# Fitting a nanobody to the small subunit of molybdopterin synthase

The surface this nanobody covered on the small subunit of molybdopterin synthase lay where a beta strand ran beside a helix. Hydrophobic side chains filled the space between them, and charged residues, mostly acidic, lined the rim. All structures and binding outcomes described here were computed, with none measured in a lab.

Target sequence: MATVNFLGPINKKSISVTCSSLKELKEFLSEDKDLKEWLSLCAVAVNDKIVSSLDIKLKDDDVVNLLPPVSGG

Starting nanobody: EVQLVESGGGVVQPGGSLRLSCAASGFTVNDYVMSWVRQAPGKGPEWVSSISGGGDATMYADSVKGRFTISRDNSKNTLYLQMNSLRPEDTALYYCAKDSSLSGDFDRSSQGTLVTVSS

Predicted complex (target, then binder):
Amino acid sequence: MATVNFLGPINKKSISVTCSSLKELKEFLSEDKDLKEWLSLCAVAVNDKIVSSLDIKLKDDDVVNLLPPVSGG
Amino acid sequence: EVQLVESGGGVVQPGGSLRLSCAASGFTVNDYVMSWVRQAPGKGPEWVSSISGGGDATMYADSVKGRFTISRDNSKNTLYLQMNSLRPEDTALYYCAKDSSLSGDFDRSSQGTLVTVSS
């Protein structure tokens, strides 16, 4: 299973997922009303590398970090 | 109308296993994200696991990963939770939901099934 971490102000506990891709993960998470707004704002990192495509396949032991924008006051 | 009926709970010792069932009527389980939620005595509800509509994508709370497995049988319109390596902290009322909320905040329309893990 891959691990999904919700960083900063998202305030959700980490979860484990069996999704095959970031696209599938995003679709799954978008049904959660609290996360839907965050999903449009976050950068996504897989194994500490920011990714620009939802076509990334997820493997066992992958770590997905949802990175909300940094507030500058 | 929409009904969810949970079963399979009981009293087990630490390290034991149980399989919970959630029989659904009034809708097709495969069309929705389905979730298991638990509520321990004196605590708020805690999301446990979800399974995607139309697919086999699953999500688990970190506290249950590797021990619990969510699944469904579309021919019986039934959702399952296989619980292995049970711990005293898994003691709770377990219920299923036709929705997903990682905070556990959703409309409960069923009685649930009680799981007690005690030595």
């Amino acid at each position: 299973m891959a691990t999904v971490n919700f960083l900063g102000p998202i305030n959700k506990k980490s979860i484990s997922v069996t999704c095959s891709s970031l696209k599938e993960l995003k679709e799954f998470l978008s049904e959660d009303k609290d996360l839907k707004e965050w999903l449009s704002l976050c950068a996504v990192a897989v194994n500490d590398k920011i990714v620009s495509s939802l076509d990334i396949k997820l493997k066992d032991d992958d770590v997905v970090n949802l990175l909300p924008p940094v507030s500058g006051g | 109308e929409v009904q969810l009926v949970e079963s399979g709970g009981g009293v087990v010792q630490p390290g034991g296993s149980l399989r919970l069932s959630c029989a659904a009527s009034g809708f097709t389980v495969n069309d929705y994200v389905m979730s298991w939620v638990r509520q321990a005595p004196g605590k708020g509800p805690e999301w446990v696991s979800s399974i995607s509509g139309g697919g086999d994508a699953t999500m688990y709370a970190d506290s249950v990963k590797g021990r619990f497995t969510i699944s469904r049988d579309n021919s019986k319109n039934t959702l399952y939770l296989q619980m292995n390596s049970l711990r005293p902290e898994d003691t709770a009322l377990y219920y299923c939901a036709k929705d997903s909320s990682l905070s556990g905040d959703f409309d409960r329309s069923s009685q649930g099934t009680l799981v007690t893990v005690s030595s």

Residues are numbered sequentially along each chain, without an antibody numbering scheme. At the start, the nanobody's second binding loop (CDR2) and the strand after it met the target's Phe28 and the strand around the target's Ser16. The third loop (CDR3) reached toward the target's Asp32. A script chose the mutations, making each candidate from the best design so far.

## Candidate 1: G55R

G55R put arginine in CDR2, where Gly55 had no lasting contact with the target. Predicted affinity fell, and the starting design stayed. The candidate had no reliable binding pose, so its contacts could not explain the loss.

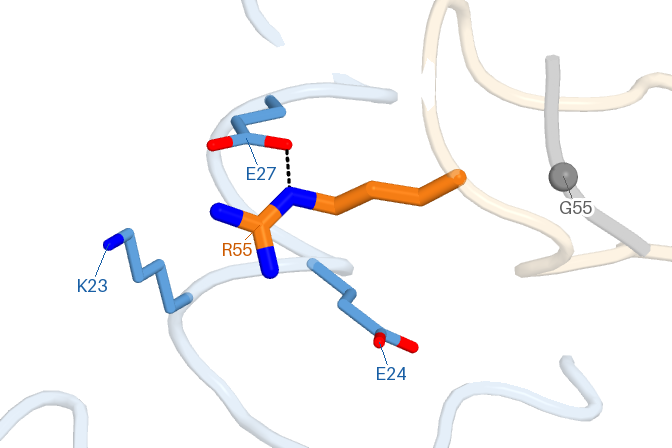
G55R, with the old residue in gray, the new side chain in orange and the target's Lys23, Glu24 and Glu27 in blue. Throughout, dashed lines are the polar contacts of just the one model drawn; the text follows the consensus of the predictions, so the two can differ.

## Candidate 2: M59N

The nanobody's Met59 nestled among the target's Ile15, Val17, Phe28 and Leu29, between strand and helix. Replacing it with asparagine lowered predicted affinity, and the mutation was dropped. No convincing complex emerged, probably because a short, polar amide could not fill the hydrophobic space that methionine had occupied.

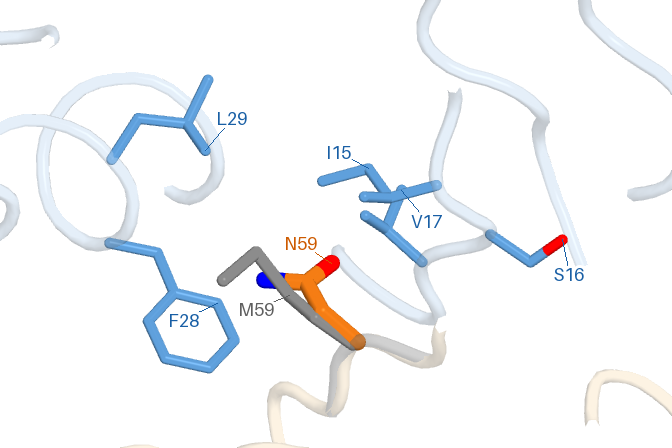
M59N laid onto the earlier design's pose, among the target's Ile15, Val17, Phe28 and Leu29.

## Candidate 3: A57S and S100L

In CDR2, Ala57 rested against the target's Cys19, Glu24 and Phe28, while Ser100 in CDR3 grazed the target's Glu31 and Asp32. With A57S and S100L together, predicted affinity went down, and the pair was set aside. The nanobody's placement became uncertain. A hydroxyl may have been unwelcome in alanine's snug site, but neither mutation was tested alone.

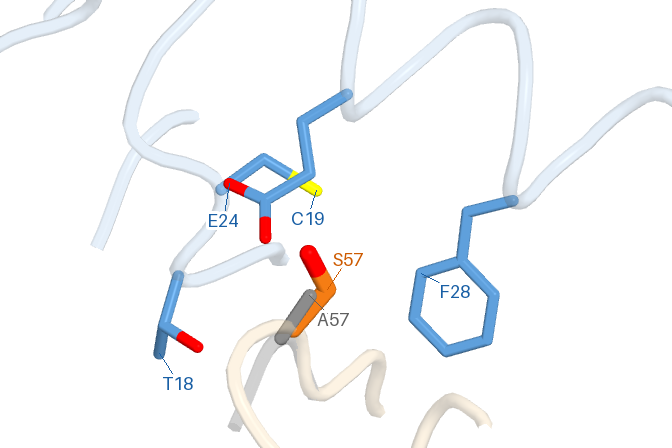
A57S overlaid on the earlier pose, beside the target's Thr18, Cys19, Glu24 and Phe28.

## Candidate 4: S50E and D99A

S50E added a negative charge where the nanobody's Ser50 touched the target's Phe28, and D99A removed one where its Asp99 brushed the target's Glu31. The result was a fall in predicted affinity, so neither was kept. There was no dependable pose to inspect. Burying glutamate against an aromatic ring was a plausible cost, though losing the aspartate may also have mattered.

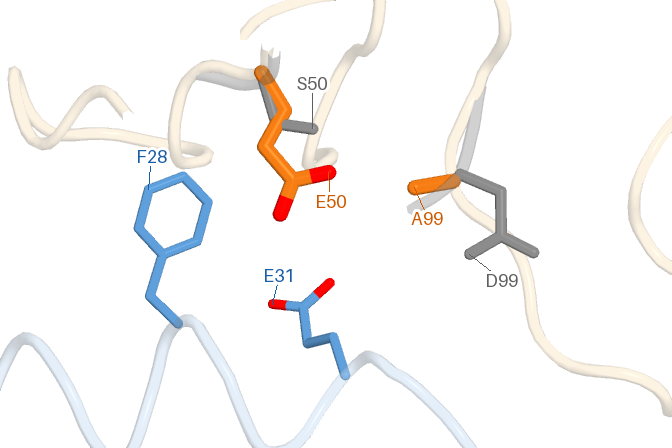
S50E and D99A placed on the earlier pose, with the target's Phe28 and Glu31.

## Candidate 5: L102F

Leu102 in CDR3 lay against the target's Phe6, Asp32 and Leu35 and made a backbone hydrogen bond to that aspartate. L102F exchanged it for a larger, aromatic side chain. Predicted affinity dropped, and leucine stayed. The binding mode was unresolved, but a flat, rigid ring may have fitted poorly in a space that suited branched leucine.

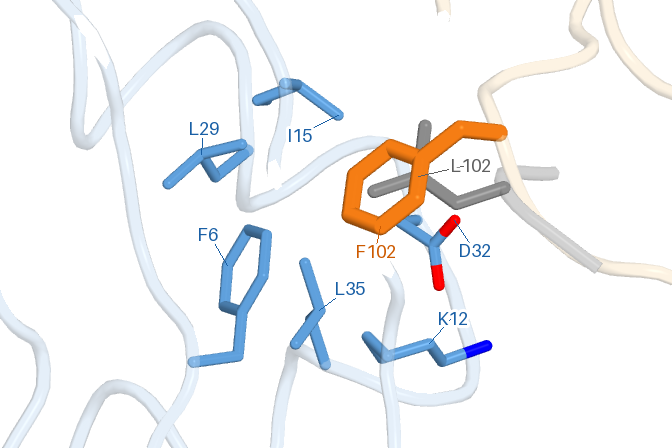
L102F among the target's Phe6, Ile15, Asp32 and Leu35.

## Candidate 6: S103D

S103D placed an acid in CDR3, where Ser103 had only glancing contact with the target's Lys12 and Asp34. This lowered predicted affinity, leaving the starting design in place. No trustworthy pose showed how attraction to the lysine balanced against repulsion from the target's aspartate, so the cause remained open.

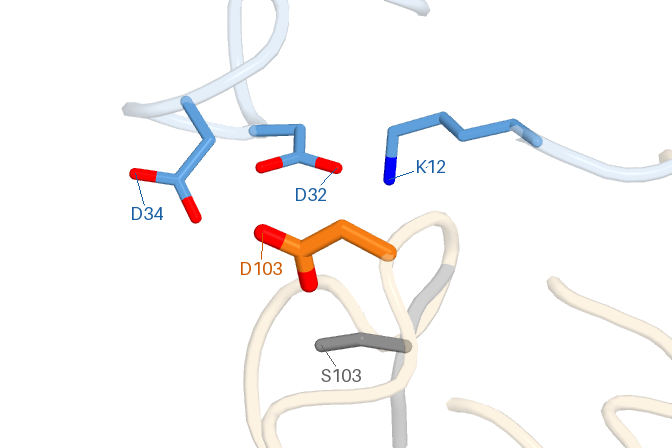
S103D near the target's Lys12, Asp32 and Asp34.

## Candidate 7: S50T and L102F

S50T added a methyl group to the serine touching the target's Phe28, and L102F again enlarged the leucine beside the target's Phe6 and Leu35. Predicted affinity declined, and both were discarded. The nanobody could not be placed with confidence. Since L102F had already lost alone, it may have been enough to explain this result, and threonine did not rescue it.

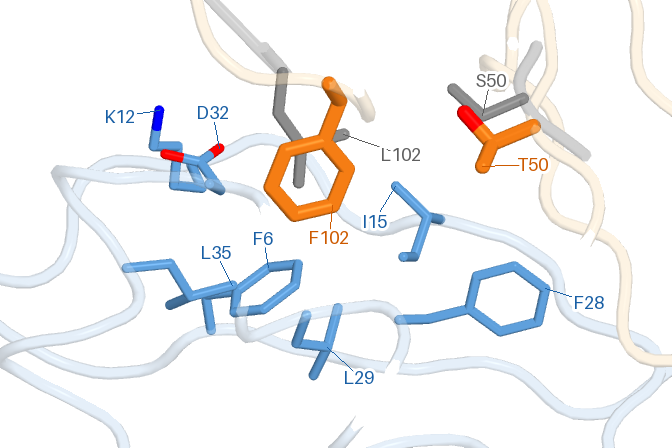
S50T and L102F with the target's Phe6, Phe28, Asp32 and Leu35.

## Candidate 8: D99Y

At the base of CDR3, D99Y swapped an aspartate that skimmed the target's Glu31 for a bulky tyrosine. Predicted affinity fell, so aspartate remained. No clear binding geometry emerged. Both candidates that removed Asp99 had lost, hinting that it supported the loop's shape despite its minor role in contact.

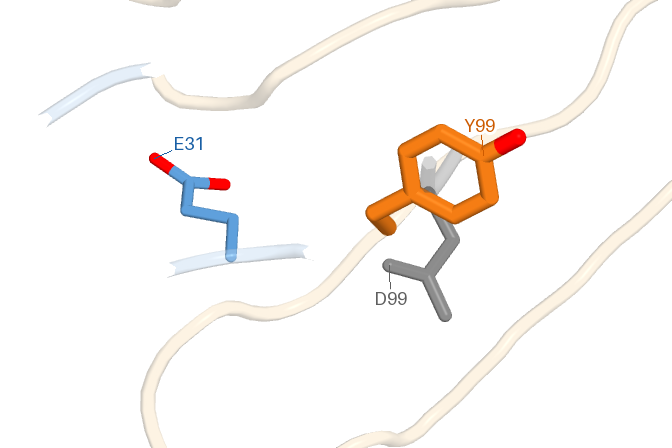
D99Y superimposed on the earlier pose, next to the target's Glu31.

## Candidate 9: I51Y and T58D

The nanobody's Ile51 only just reached the target's Phe28, whereas its Thr58 was hydrogen bonded to the target's Thr18 through both backbone and side chain. Combining I51Y with T58D reduced predicted affinity, and neither went forward. The pose was unreliable. Both original residues were beta-branched, a shape that favors strands, so either replacement could have disturbed the backbone pairing with the target.

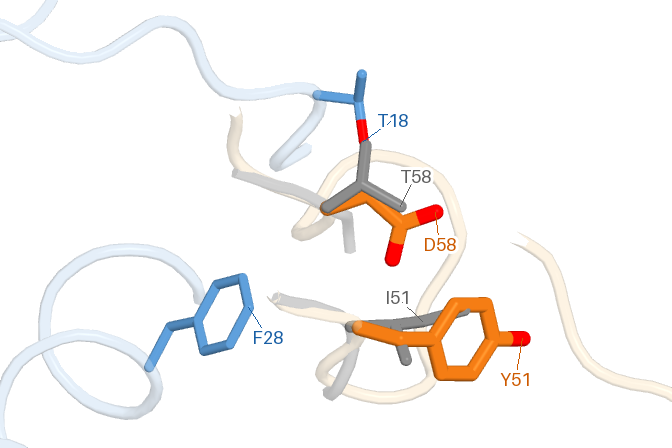
I51Y and T58D laid onto the earlier pose, with the target's Thr18 and Phe28.

## Candidate 10: I51W and S101R

I51W and S101R brought large side chains to lightly engaged nanobody positions: Ile51 at the edge of the target's Phe28, and Ser101 just touching the target's Asp32. Predicted affinity decreased, and the starting design remained the best so far. No well-defined complex explained the loss, although tryptophan may have crowded the nanobody's own fold.

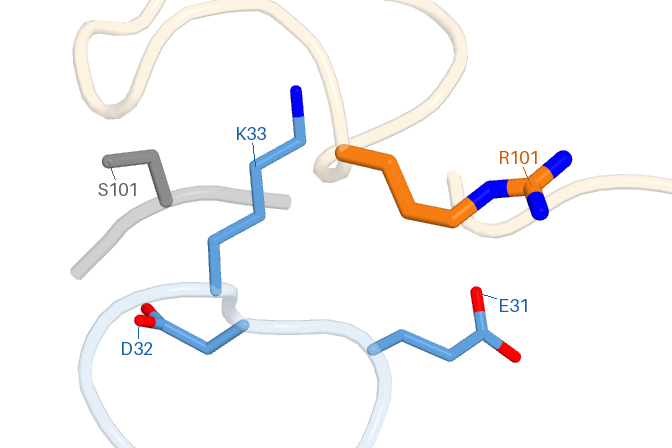
S101R overlaid on the earlier pose, near the target's Glu31, Asp32 and Lys33.

## Candidate 11: G55R and S100L

This candidate paired G55R, at a glycine with no steady target contact, with S100L, at the serine grazing the target's Glu31 and Asp32. Predicted affinity rose, making it the best design so far.

The new Arg55 lay against the target's Glu24 and formed a salt bridge with Glu27, while the nanobody's Leu100 settled against the target's Glu31 and Asp32. Positive charge suited the acidic helix, and leucine offered more packing surface than serine. Yet G55R had lost alone, and S100L had lost alongside A57S. Perhaps leucine steadied a pose in which arginine could reach its partners.

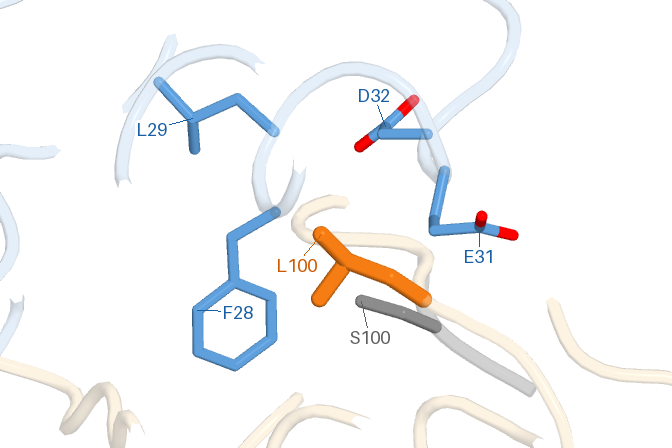
S100L beside the target's Phe28, Leu29, Glu31 and Asp32.

## Candidate 12: A57L and L102F

A57L enlarged the alanine tucked against the target's Cys19, Glu24 and Phe28. L102F replaced a leucine that now touched the target's Phe6, Ile15 and Leu35 and retained its backbone bond to Asp32. Predicted affinity fell sharply, so candidate 11 stood. No credible pose was found. Both sites may have been overfilled, though only L102F had been tested separately.

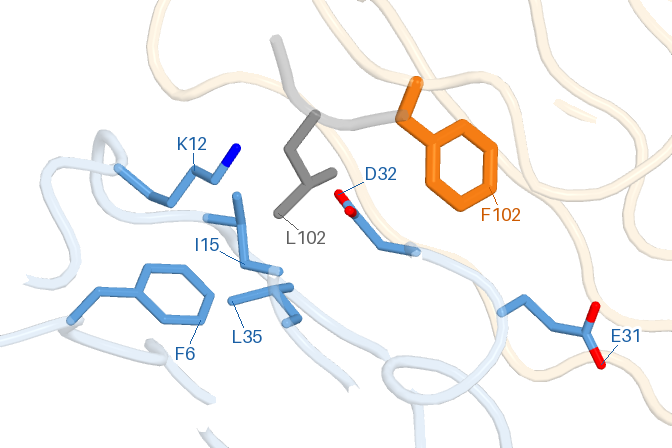
L102F placed on the earlier pose, among the target's Phe6, Ile15, Asp32 and Leu35.

## Candidate 13: G53S and S103D

G53S altered a CDR2 glycine with no persistent target contact, and S103D replaced a serine that now brushed only the target's Lys12. Together they raised predicted affinity, and both were carried forward.

The nanobody's Asp103 formed a salt bridge with the target's Lys12, despite lying near the like charge of Asp34. Its Ser53 found no steady partner. Elsewhere, nanobody residues Lys65 and Leu102 gained contacts with the target's Met1 and Lys12, respectively. The salt bridge plausibly helped, but S103D had lost in the starting design, so any benefit seemed to depend on G53S or the mutations already kept.

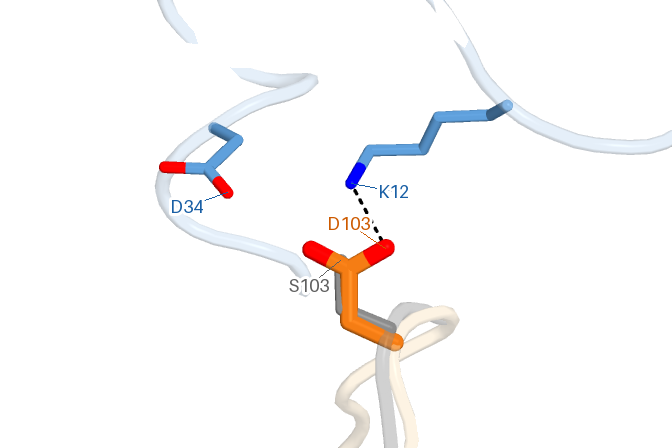
S103D with the target's Lys12 and Asp34.

## Candidate 14: A57D and T58Q

A57D put a charge on the position touching the target's Cys19, Glu24 and Phe28, and T58Q replaced the threonine hydrogen bonded to the target's Thr18. A large drop in predicted affinity followed, and candidate 13 remained the best design so far. The arrangement of the complex was uncertain. Aspartate may have been partly buried beside the target's acidic Glu24, while glutamine may have failed to reproduce threonine's bonds.

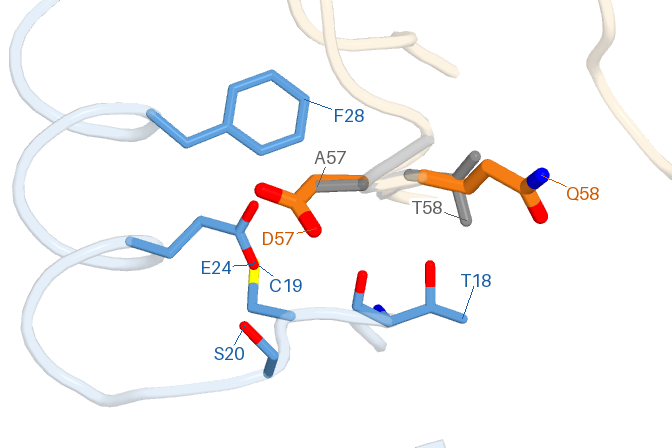
A57D and T58Q superimposed on the earlier pose, with the target's Thr18, Cys19, Glu24 and Phe28.

## Candidate 15: V33Y and T58L

In the nanobody's first binding loop, V33Y enlarged a valine resting on the target's Phe28 and Glu31. T58L removed the hydroxyl from the threonine paired with the target's Thr18. Predicted affinity plunged, and both were rejected. Without a reliable pose, crowding by tyrosine and lost hydrogen bonding were both possible causes. Every candidate that changed Thr58 had lost, but always with another mutation present.

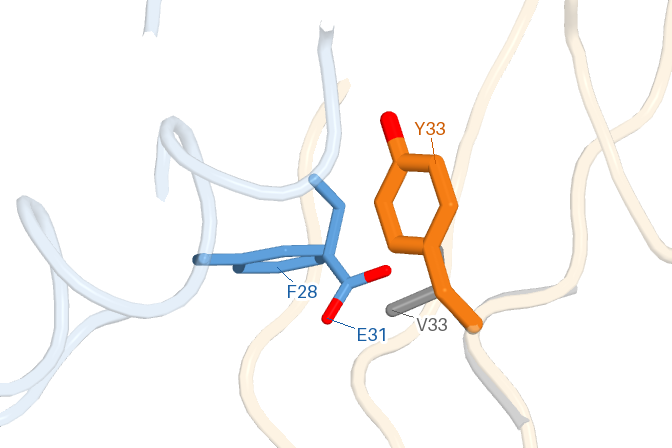
V33Y laid onto the earlier pose, beside the target's Phe28 and Glu31.

## Candidate 16: M59S

M59S shortened the methionine that reached the target's Ile15, Val17, Phe28 and Leu29. Predicted affinity fell steeply, and methionine was retained. The nanobody no longer had a well-supported placement. As with asparagine, a small polar residue probably left the hydrophobic patch poorly covered.

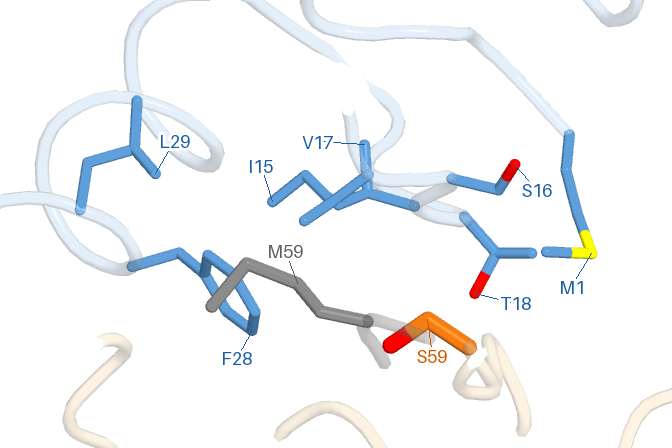
M59S with the target's Ile15, Val17, Phe28 and Leu29.

## Candidate 17: D105N

D105N turned an acid into a neutral amide in CDR3, where Asp105 had no consistent contact with the target. Predicted affinity increased, and the mutation was kept. Asn105 had no steady target partner either, and the nanobody's Lys65 lost its contact with the target's Met1, so the contacts did not explain the gain. Less negative charge near an acidic surface, or a shift in loop shape, may have helped.

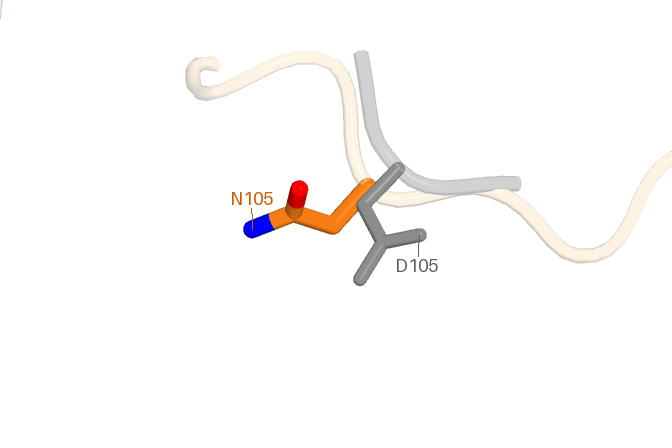
D105N, with no target residue close enough to be drawn.

## What the predictions favored

The best design overall was candidate 17, carrying G53S, G55R, S100L, S103D and D105N. Its predicted affinity was far higher than the starting design's, and its interface was modelled with moderate confidence.

Final nanobody: EVQLVESGGGVVQPGGSLRLSCAASGFTVNDYVMSWVRQAPGKGPEWVSSISSGRDATMYADSVKGRFTISRDNSKNTLYLQMNSLRPEDTALYYCAKDLSLDGNFDRSSQGTLVTVSS

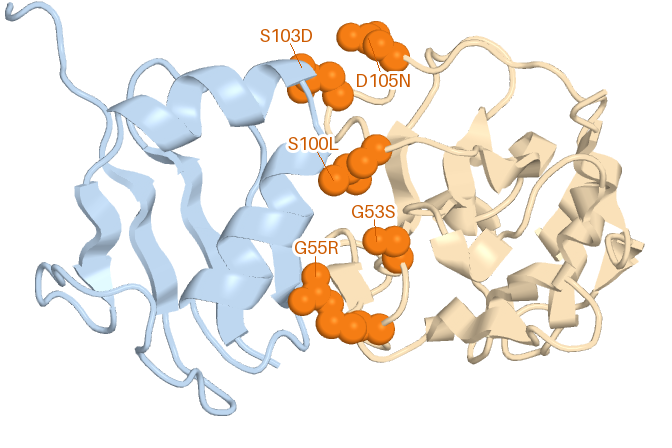
The final complex, with the target in pale blue, the nanobody in pale orange and side chains that differ from the start as orange spheres.

The predictions favored preserving the center of the interface. The clearest preferences were for long, hydrophobic Met59 between the target's strand and helix, and for leucine over phenylalanine at nanobody position 102. The nanobody's compact Val33, Ser50, Ser52 and Ala57 surrounded the target's Phe28, and its Trp47 covered the target's Ile15. Its Thr58 and Tyr60 paired backbone to backbone with the target's Thr18 and Ser16. These positions were changed only in pairs or not at all, so their individual requirements were less certain.

Predicted gains came around the rim, mostly in combinations. On the nanobody, the favored set was arginine at 55 for salt bridges with the target's Glu24 and Glu27, leucine at 100 against the target's Phe28, Glu31 and Asp32, and aspartate at 103 facing the target's Lys12. Ser53 and neutral Asn105 accompanied them without steady target contacts.

The predictions argued against small polar residues at nanobody position 59, phenylalanine at 102 and tyrosine at 99. More tentatively, they disfavored replacing Thr58 or adding bulk or charge to the nanobody residues closely surrounding the target's Phe28.